# Fitting a nanobody to ribose-5-phosphate isomerase

Let us begin with the surface the binder covered: a mostly helical patch on ribose-5-phosphate isomerase from the Parcubacteria group. It offered a small nonpolar area of alanine and isoleucine, with lysines, acidic residues and glutamines nearby. The binder was a nanobody of 122 residues. Every structure and binding effect you will meet here was computed, not measured.

The target sequence: MIIYIGADHKGFNLKEQIKKYLDQSGYSVLDMGNASKDESDNYPAFAKAVVHEVQGDTANRRGILMCGSGAGMCITANKFAGIRASIAFSPDHASAIKQEDDVNVLCLAADYLEPEQAKKIIAIWMQTSFDEEQRHKDRIEQIRQMEVELGLWK

The starting nanobody: QVQLVESGGGLVQAGGSLRLSCAASGSIFSILAMGWYRQAPGKQRELVAVIVSGVDTIYADSVEGRSTISSDNAKNTVYLQLSSLKPEDTAVYYCNAFARTRSSGGRWHDYWGQGTQVTVSS

Co-folded model of the target and the binder:
Amino acid sequence: MIIYIGADHKGFNLKEQIKKYLDQSGYSVLDMGNASKDESDNYPAFAKAVVHEVQGDTANRRGILMCGSGAGMCITANKFAGIRASIAFSPDHASAIKQEDDVNVLCLAADYLEPEQAKKIIAIWMQTSFDEEQRHKDRIEQIRQMEVELGLWK
Amino acid sequence: QVQLVESGGGLVQAGGSLRLSCAASGSIFSILAMGWYRQAPGKQRELVAVIVSGVDTIYADSVEGRSTISSDNAKNTVYLQLSSLKPEDTAVYYCNAFARTRSSGGRWHDYWGQGTQVTVSS
């Protein structure tokens, strides 16, 4: 399992703390930027870098994206086929989005989460399994078919 | 139907140590995480320490280096050892369990104890 992380300037401090936590927990973590805090950076570039890697192997790759509200990262990530990105604001929410929607990219709101809360959300998300309920599989398949119809796959 | 029973709180002198324990009981299918939060007067409840899957530990910066969380999964019990106690550690400490139970219908849910007071005197 490889985790790709990215943040803009608002999410930078949280990203550095999450990177340290994930390294200490034994995960393979690749930081897609920004490498330094840059008040003028733009989150779409970091979102794209992360989800491009996740898109290459959604079974064995995960993404974590951090910005102020989490919304911009989430919007950008969901433009890419095969990506199921969601904001998570609590452990309950993190488990639900994994269990029901098989979220493969987690978006965190750095303006609203303390680092320890974010770490718990990530840990719960990483250790929750998709529930494999037929109605949840059907929803994911419908999303995939819409992506095909829109020409988002080759 | 889930109960979290805390023990080990009380009055402690600065520089001392404290061992909190919490046992979860009731119709529990599985527990993914257990831990401790605290709330000082006039402040929001904050995470102190959490153990996930009995292995992965998360500590607040304010207690890192002087706290140890551990669990006994067979007994659904979590322990917090906190040393080098300071007056700012004074708070109500709440046990938390993230679990699936009969009453939760198979969904993961947070359960909380009633809290135990820890007071650190100088």

Numbering runs sequentially along each chain, without an antibody scheme. At the start, the target's Lys120 formed hydrogen bonds with the binder's Tyr37 and Asn96 and a salt bridge with its Asp110. Binder Leu32 and Val52 covered target Ile124 and Ala123, respectively, while CDR3 reached the target stretch from Pro91 to Glu100. Each trial mutated the best design so far, which I will call the baseline.

## Trial 1: I58L/R107T

I58L/R107T seemed to diminish predicted affinity sharply. In CDR2, Ile58 had rested against target Tyr21, Lys119 and Lys120, and in CDR3, Arg107 had formed a salt bridge with target Glu100. Leucine branches differently, and threonine is short and uncharged, so either mutation could have hurt. The variant had no reliable placement on the target, and the starting design remained the baseline.

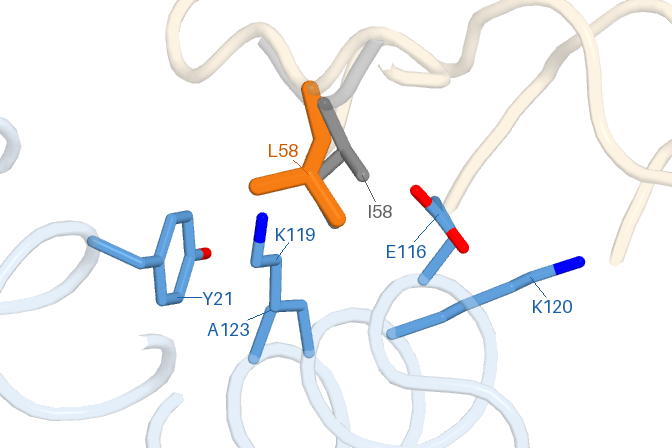
I58L laid onto the earlier pose, with the old side chain gray, the new one orange, and target Tyr21, Glu116, Lys119, Lys120 and Ala123 blue. These views use one predicted model apiece and draw its polar contacts as dashes; the text follows the consensus of the predictions, so the two can differ.

## Trial 2: L32F/I58L

With L32F/I58L in place, the binder was predicted to fall far below the baseline. Leu32 in CDR1 had lain against target Ile124, where a phenyl ring may have been too bulky, though no dependable structure emerged to check. Notice that I58L appeared again, making it a suspect without isolating it.

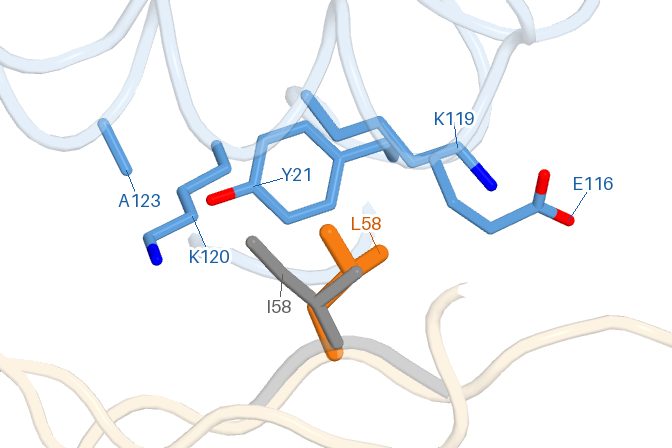
I58L overlaid on the earlier pose, beside target Tyr21, Glu116, Lys119, Lys120 and Ala123.

## Trial 3: F98P/D110N

Against the target, the F98P/D110N form was computed to perform far worse than the baseline. Both positions lay in CDR3, where Phe98 had covered target Pro91, Asp92, Ser95 and Ile124. Proline removed that broad ring and constrained the backbone, while asparagine removed the charge paired with target Lys120. Either might explain why the binder found no convincing position.

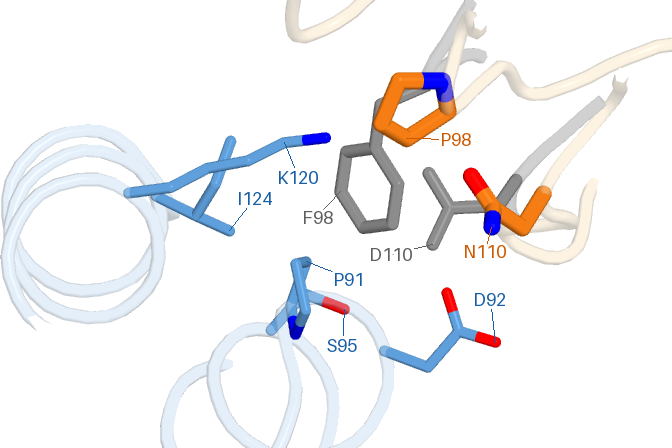
F98P/D110N laid onto the earlier pose, with target Pro91, Asp92, Ser95, Lys120 and Ile124.

## Trial 4: S53L/Y59H

The predicted effect of S53L/Y59H was strongly unfavorable for binding. In CDR2, Ser53 had hydrogen-bonded to target Gln127, whereas Tyr59 only grazed target Glu116. Leucine cannot replace a hydroxyl's bond, which suggests a cause, but the mutations came together and the new arrangement was uncertain.

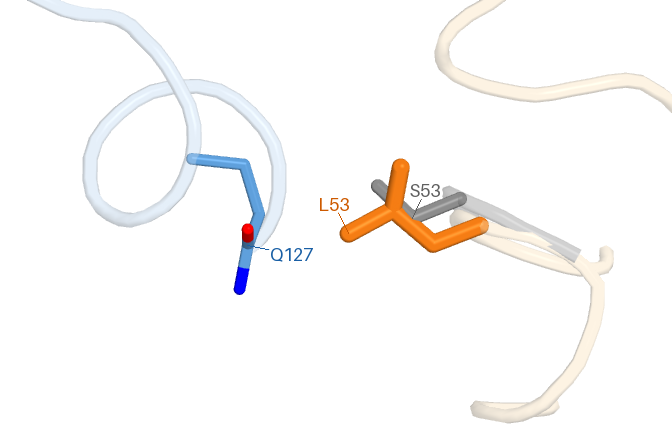
S53L beside target Gln127.

## Trial 5: S104R

S104R seemed to enhance predicted affinity. Neither serine nor arginine at this CDR3 position kept a steady contact with the target, but the backbone of binder Gly106 gained a hydrogen bond to target Gln99. Perhaps the loop settled differently, or the positive charge suited the acidic residues in this region. S104R was carried into the baseline.

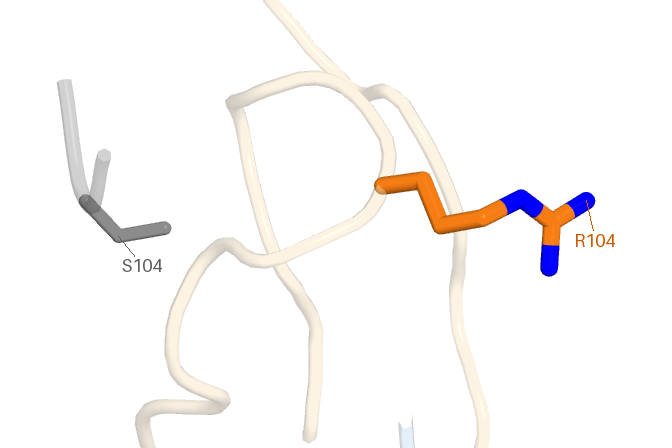
S104R, with the old binder laid onto the new pose and no target residue near enough to draw.

## Trial 6: F98W

With F98W in place, the modelled binder greatly underperformed the baseline. This time we can blame a single CDR3 mutation. Phenylalanine had fitted against target Pro91, Asp92, Ser95 and Ile124, and with tryptophan the complex could not be placed with confidence. I would infer that the larger indole exceeded the available room.

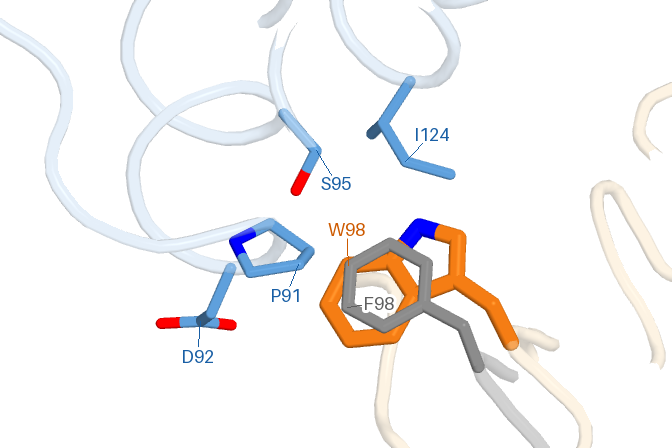
F98W among target Pro91, Asp92, Ser95 and Ile124.

## Trial 7: R100Y/W108T

The R100Y/W108T form was predicted to perform worse against the target than the baseline. In CDR3, Tyr100 only brushed the target, much as arginine had. Binder Thr108 exchanged tryptophan's packing on target Ser95 for backbone and side-chain hydrogen bonds to target Asp92.

Meanwhile, binder Phe98, Gly106 and Asp110 lost their respective contacts with target Ser95, Gln99 and Lys120. The new bonds apparently did not repay that wider disturbance, and both mutations were dropped.

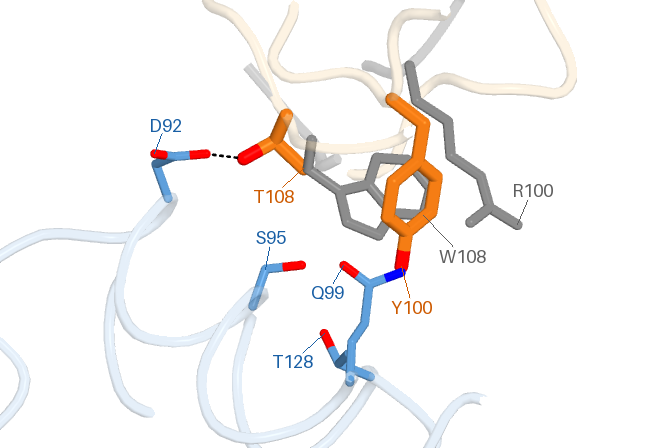
R100Y/W108T with target Asp92, Ser95, Gln99 and Thr128.

## Trial 8: L32F/D110N

For L32F/D110N, the computed effect on binding was strongly unfavorable. The pair enlarged the CDR1 side chain against target Ile124 and neutralized the CDR3 partner of target Lys120, leaving no trustworthy complex. We have seen both mutations in losing pairs, but neither alone.

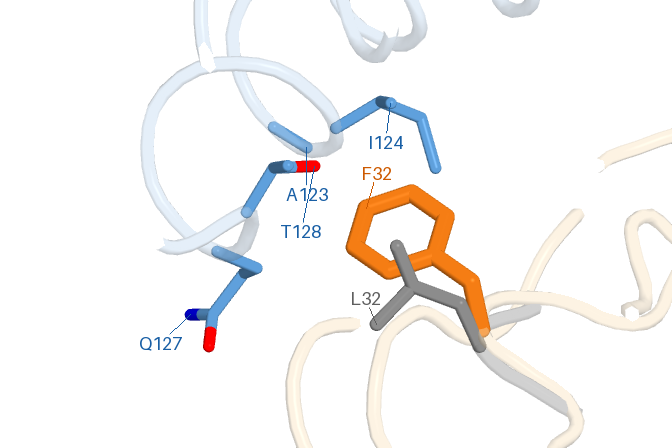
L32F laid onto the earlier pose, near target Ala123, Ile124, Gln127 and Thr128.

## Trial 9: N96S

N96S appeared to lower predicted affinity. At the base of CDR3, Asn96 had hydrogen-bonded to target Lys120, which the shorter serine scarcely reached. Binder His109 gained a hydrogen bond to target Asp92, evidently without compensating. Reach seemed to matter as well as polarity, and asparagine stayed.

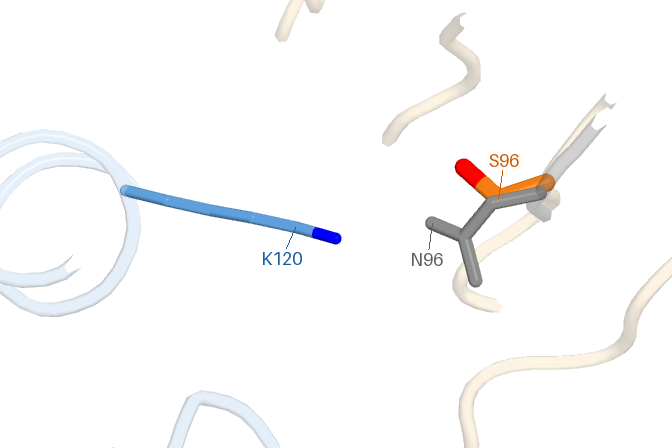
N96S beside target Lys120.

## Trial 10: G106I/D110N

Carrying G106I/D110N, the binder was predicted to underperform the baseline by a wide margin. In CDR3, Ile106 kept the backbone bond to target Gln99 and added packing against target Asp131. Binder Asn110 lost the salt bridge to target Lys120 but replaced a like-charge encounter with target Asp92 by a hydrogen bond. These contacts do not readily explain so large a loss; glycine's flexibility may have mattered.

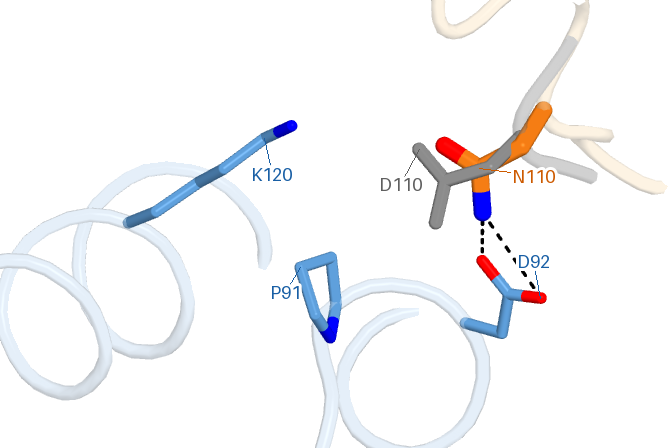
D110N with target Pro91, Asp92 and Lys120.

## Trial 11: V52I/F98I

Against the target, the V52I/F98I form fared far worse than the baseline in the predictions. Val52 in CDR2 had sat against target Ala123, and Phe98 in CDR3 had spanned the patch around target Asp92 and Ile124. Isoleucine might have crowded the first site or, branching close to the backbone, fitted the second poorly. No reliable pose was available to decide.

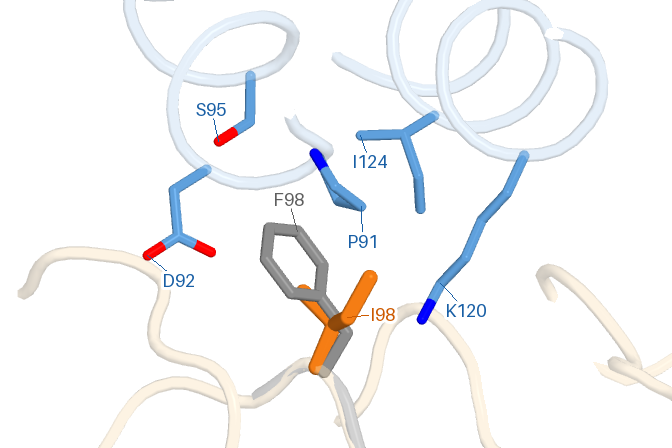
F98I overlaid on the earlier pose, with target Pro91, Asp92, Ser95, Lys120 and Ile124.

## Trial 12: D56L/F98L

The predicted effect of D56L/F98L was favorable for binding. In CDR2, Asp56 had hydrogen-bonded to target Tyr21 and Ser25; leucine instead nestled against target Tyr27, Ala123 and Gln127. Binder Val52 and Ser53 gained packing on target Ile124 and Gln127, respectively, and the backbone of binder Thr57 bonded to target Tyr21.

In CDR3, Leu98 retained contact with target Asp92 and Ile124 but not Pro91 or Ser95, and binder Asp110 lost its salt bridge. Closer nonpolar packing by CDR2 plausibly outweighed these losses, although neither mutation can take sole credit. Both joined the baseline.

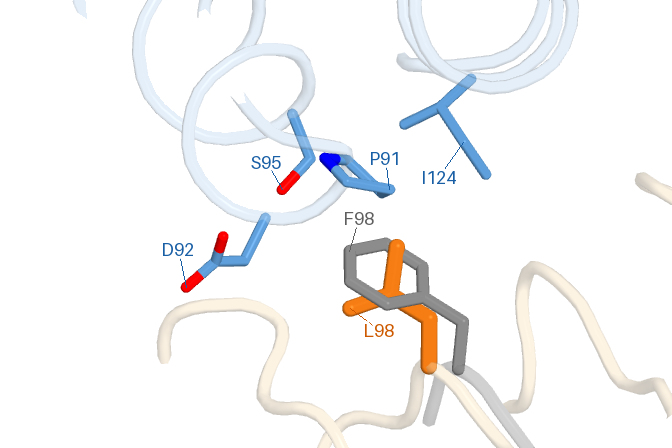
F98L among target Pro91, Asp92, Ser95 and Ile124.

## Trial 13: I58V/N96V

I58V/N96V seemed to diminish modelled affinity. In CDR2, the smaller Val58 still touched target Tyr21 and Lys119 but no longer packed against Lys120. In CDR3, Val96 could not hydrogen-bond to that same lysine, and Arg107 lost its packing on target Ala96. A looser hold on the lysine was the likely cost.

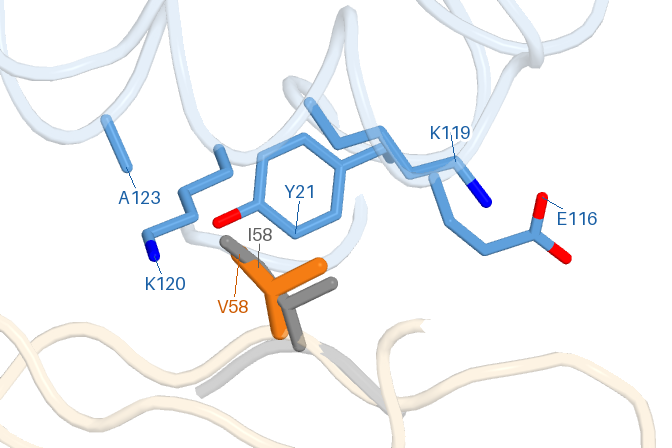
I58V with target Tyr21, Glu116, Lys119, Lys120 and Ala123.

## Trial 14: I58W/L98D

With I58W/L98D in place, the binder was predicted to trail the baseline badly. Tryptophan brought a large ring to the CDR2 site against target Tyr21, Lys119 and Lys120. Aspartate put a negative charge where CDR3 had met target Asp92 and Ile124. Crowding and repulsion were both plausible, but the complex was too uncertain to show either.

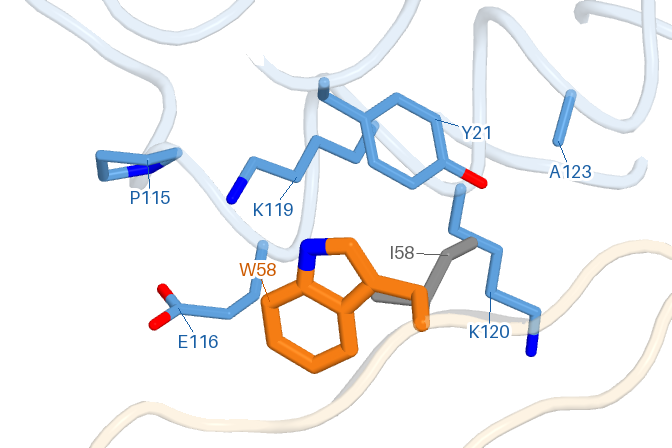
I58W laid onto the earlier pose, with target Tyr21, Pro115, Glu116, Lys119, Lys120 and Ala123.

## Trial 15: S103R/W108Y

Against the target, the S103R/W108Y form was computed to perform better than the baseline. In CDR3, Tyr108 preserved tryptophan's packing on target Ser95 and added Gln99, while binder Leu98 picked up target Pro91. Binder Arg103, like the serine before it, made no lasting contact. The smaller ring may have seated the loop better, or the charge may have helped from a distance. Both mutations were carried forward.

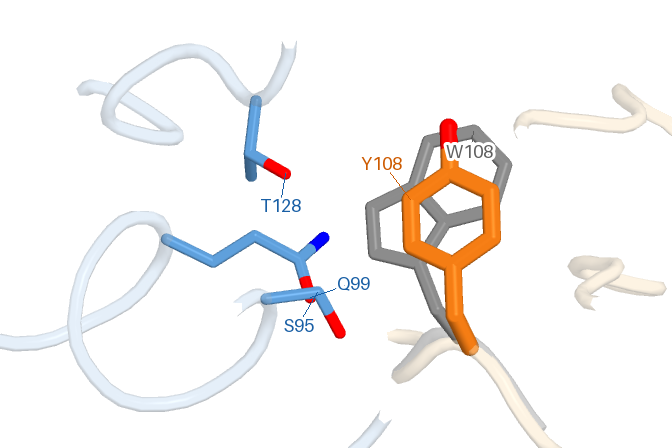
W108Y beside target Ser95, Gln99 and Thr128.

## Trial 16: L98Y/R107L

For L98Y/R107L, the predicted effect on binding was strongly unfavorable. In CDR3, Tyr98 gained hydrogen bonds to target Asp92 and Ser95 but lost Pro91. Binder Leu107 gave up arginine's salt bridge to target Glu100 and its packing on Ala96. Binder Asn96, Gly106 and Tyr108 also lost their respective contacts with target Lys120, Gln99 and Ser95. Once more, new hydrogen bonds apparently could not offset a disturbed loop, and the baseline stood.

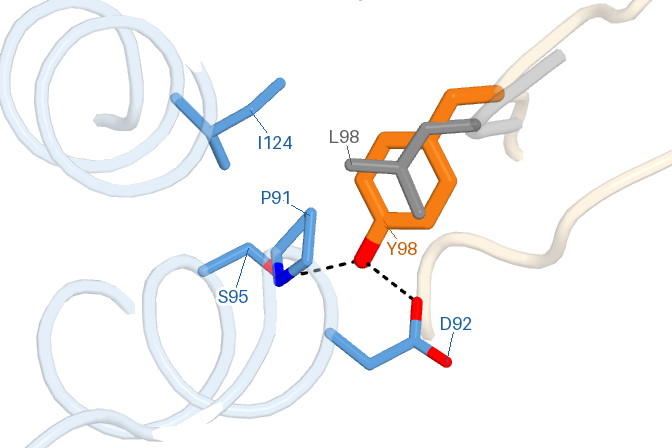
L98Y among target Pro91, Asp92, Ser95 and Ile124.

## The resulting design: D56L/F98L/S103R/S104R/W108Y

The best design overall came from trial 15, and its predicted binding was far better than that of the starting nanobody.

Its sequence: QVQLVESGGGLVQAGGSLRLSCAASGSIFSILAMGWYRQAPGKQRELVAVIVSGVLTIYADSVEGRSTISSDNAKNTVYLQLSSLKPEDTAVYYCNALARTRRRGGRYHDYWGQGTQVTVSS

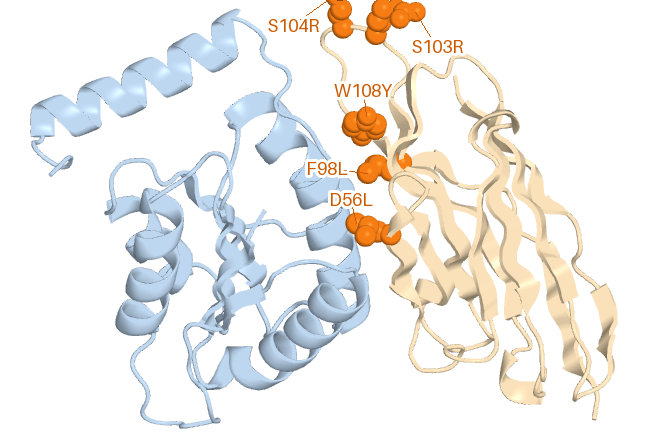
The whole final complex, with the target pale blue, the binder pale orange and the side chains that differ from the start as orange spheres.

So what did this target want? The predictions favored surrounding its Lys120, with hydrogen bonds from binder Tyr37 and Asn96 and packing from Val50 and Ile58. They favored aliphatic side chains at binder positions 32, 52 and 56 over the area around target Ala123 and Ile124, with binder Ser53 bonding to target Gln127. In CDR3, they favored a moderately sized nonpolar residue at 98, glycine at 106, arginine at 107 facing target Glu100, and an aromatic ring at 108. Arginines at binder positions 103 and 104 accompanied gains without steady contacts.

The clearest things to avoid in the binder, each tested alone, were tryptophan at 98 and serine at 96. More tentatively, since they came only in pairs, the predictions disfavored replacing Ile58 or Arg107, enlarging Leu32, and putting proline, isoleucine, aspartate or tyrosine at 98. Every pair containing D110N also lost, even though the best design managed without that aspartate's salt bridge.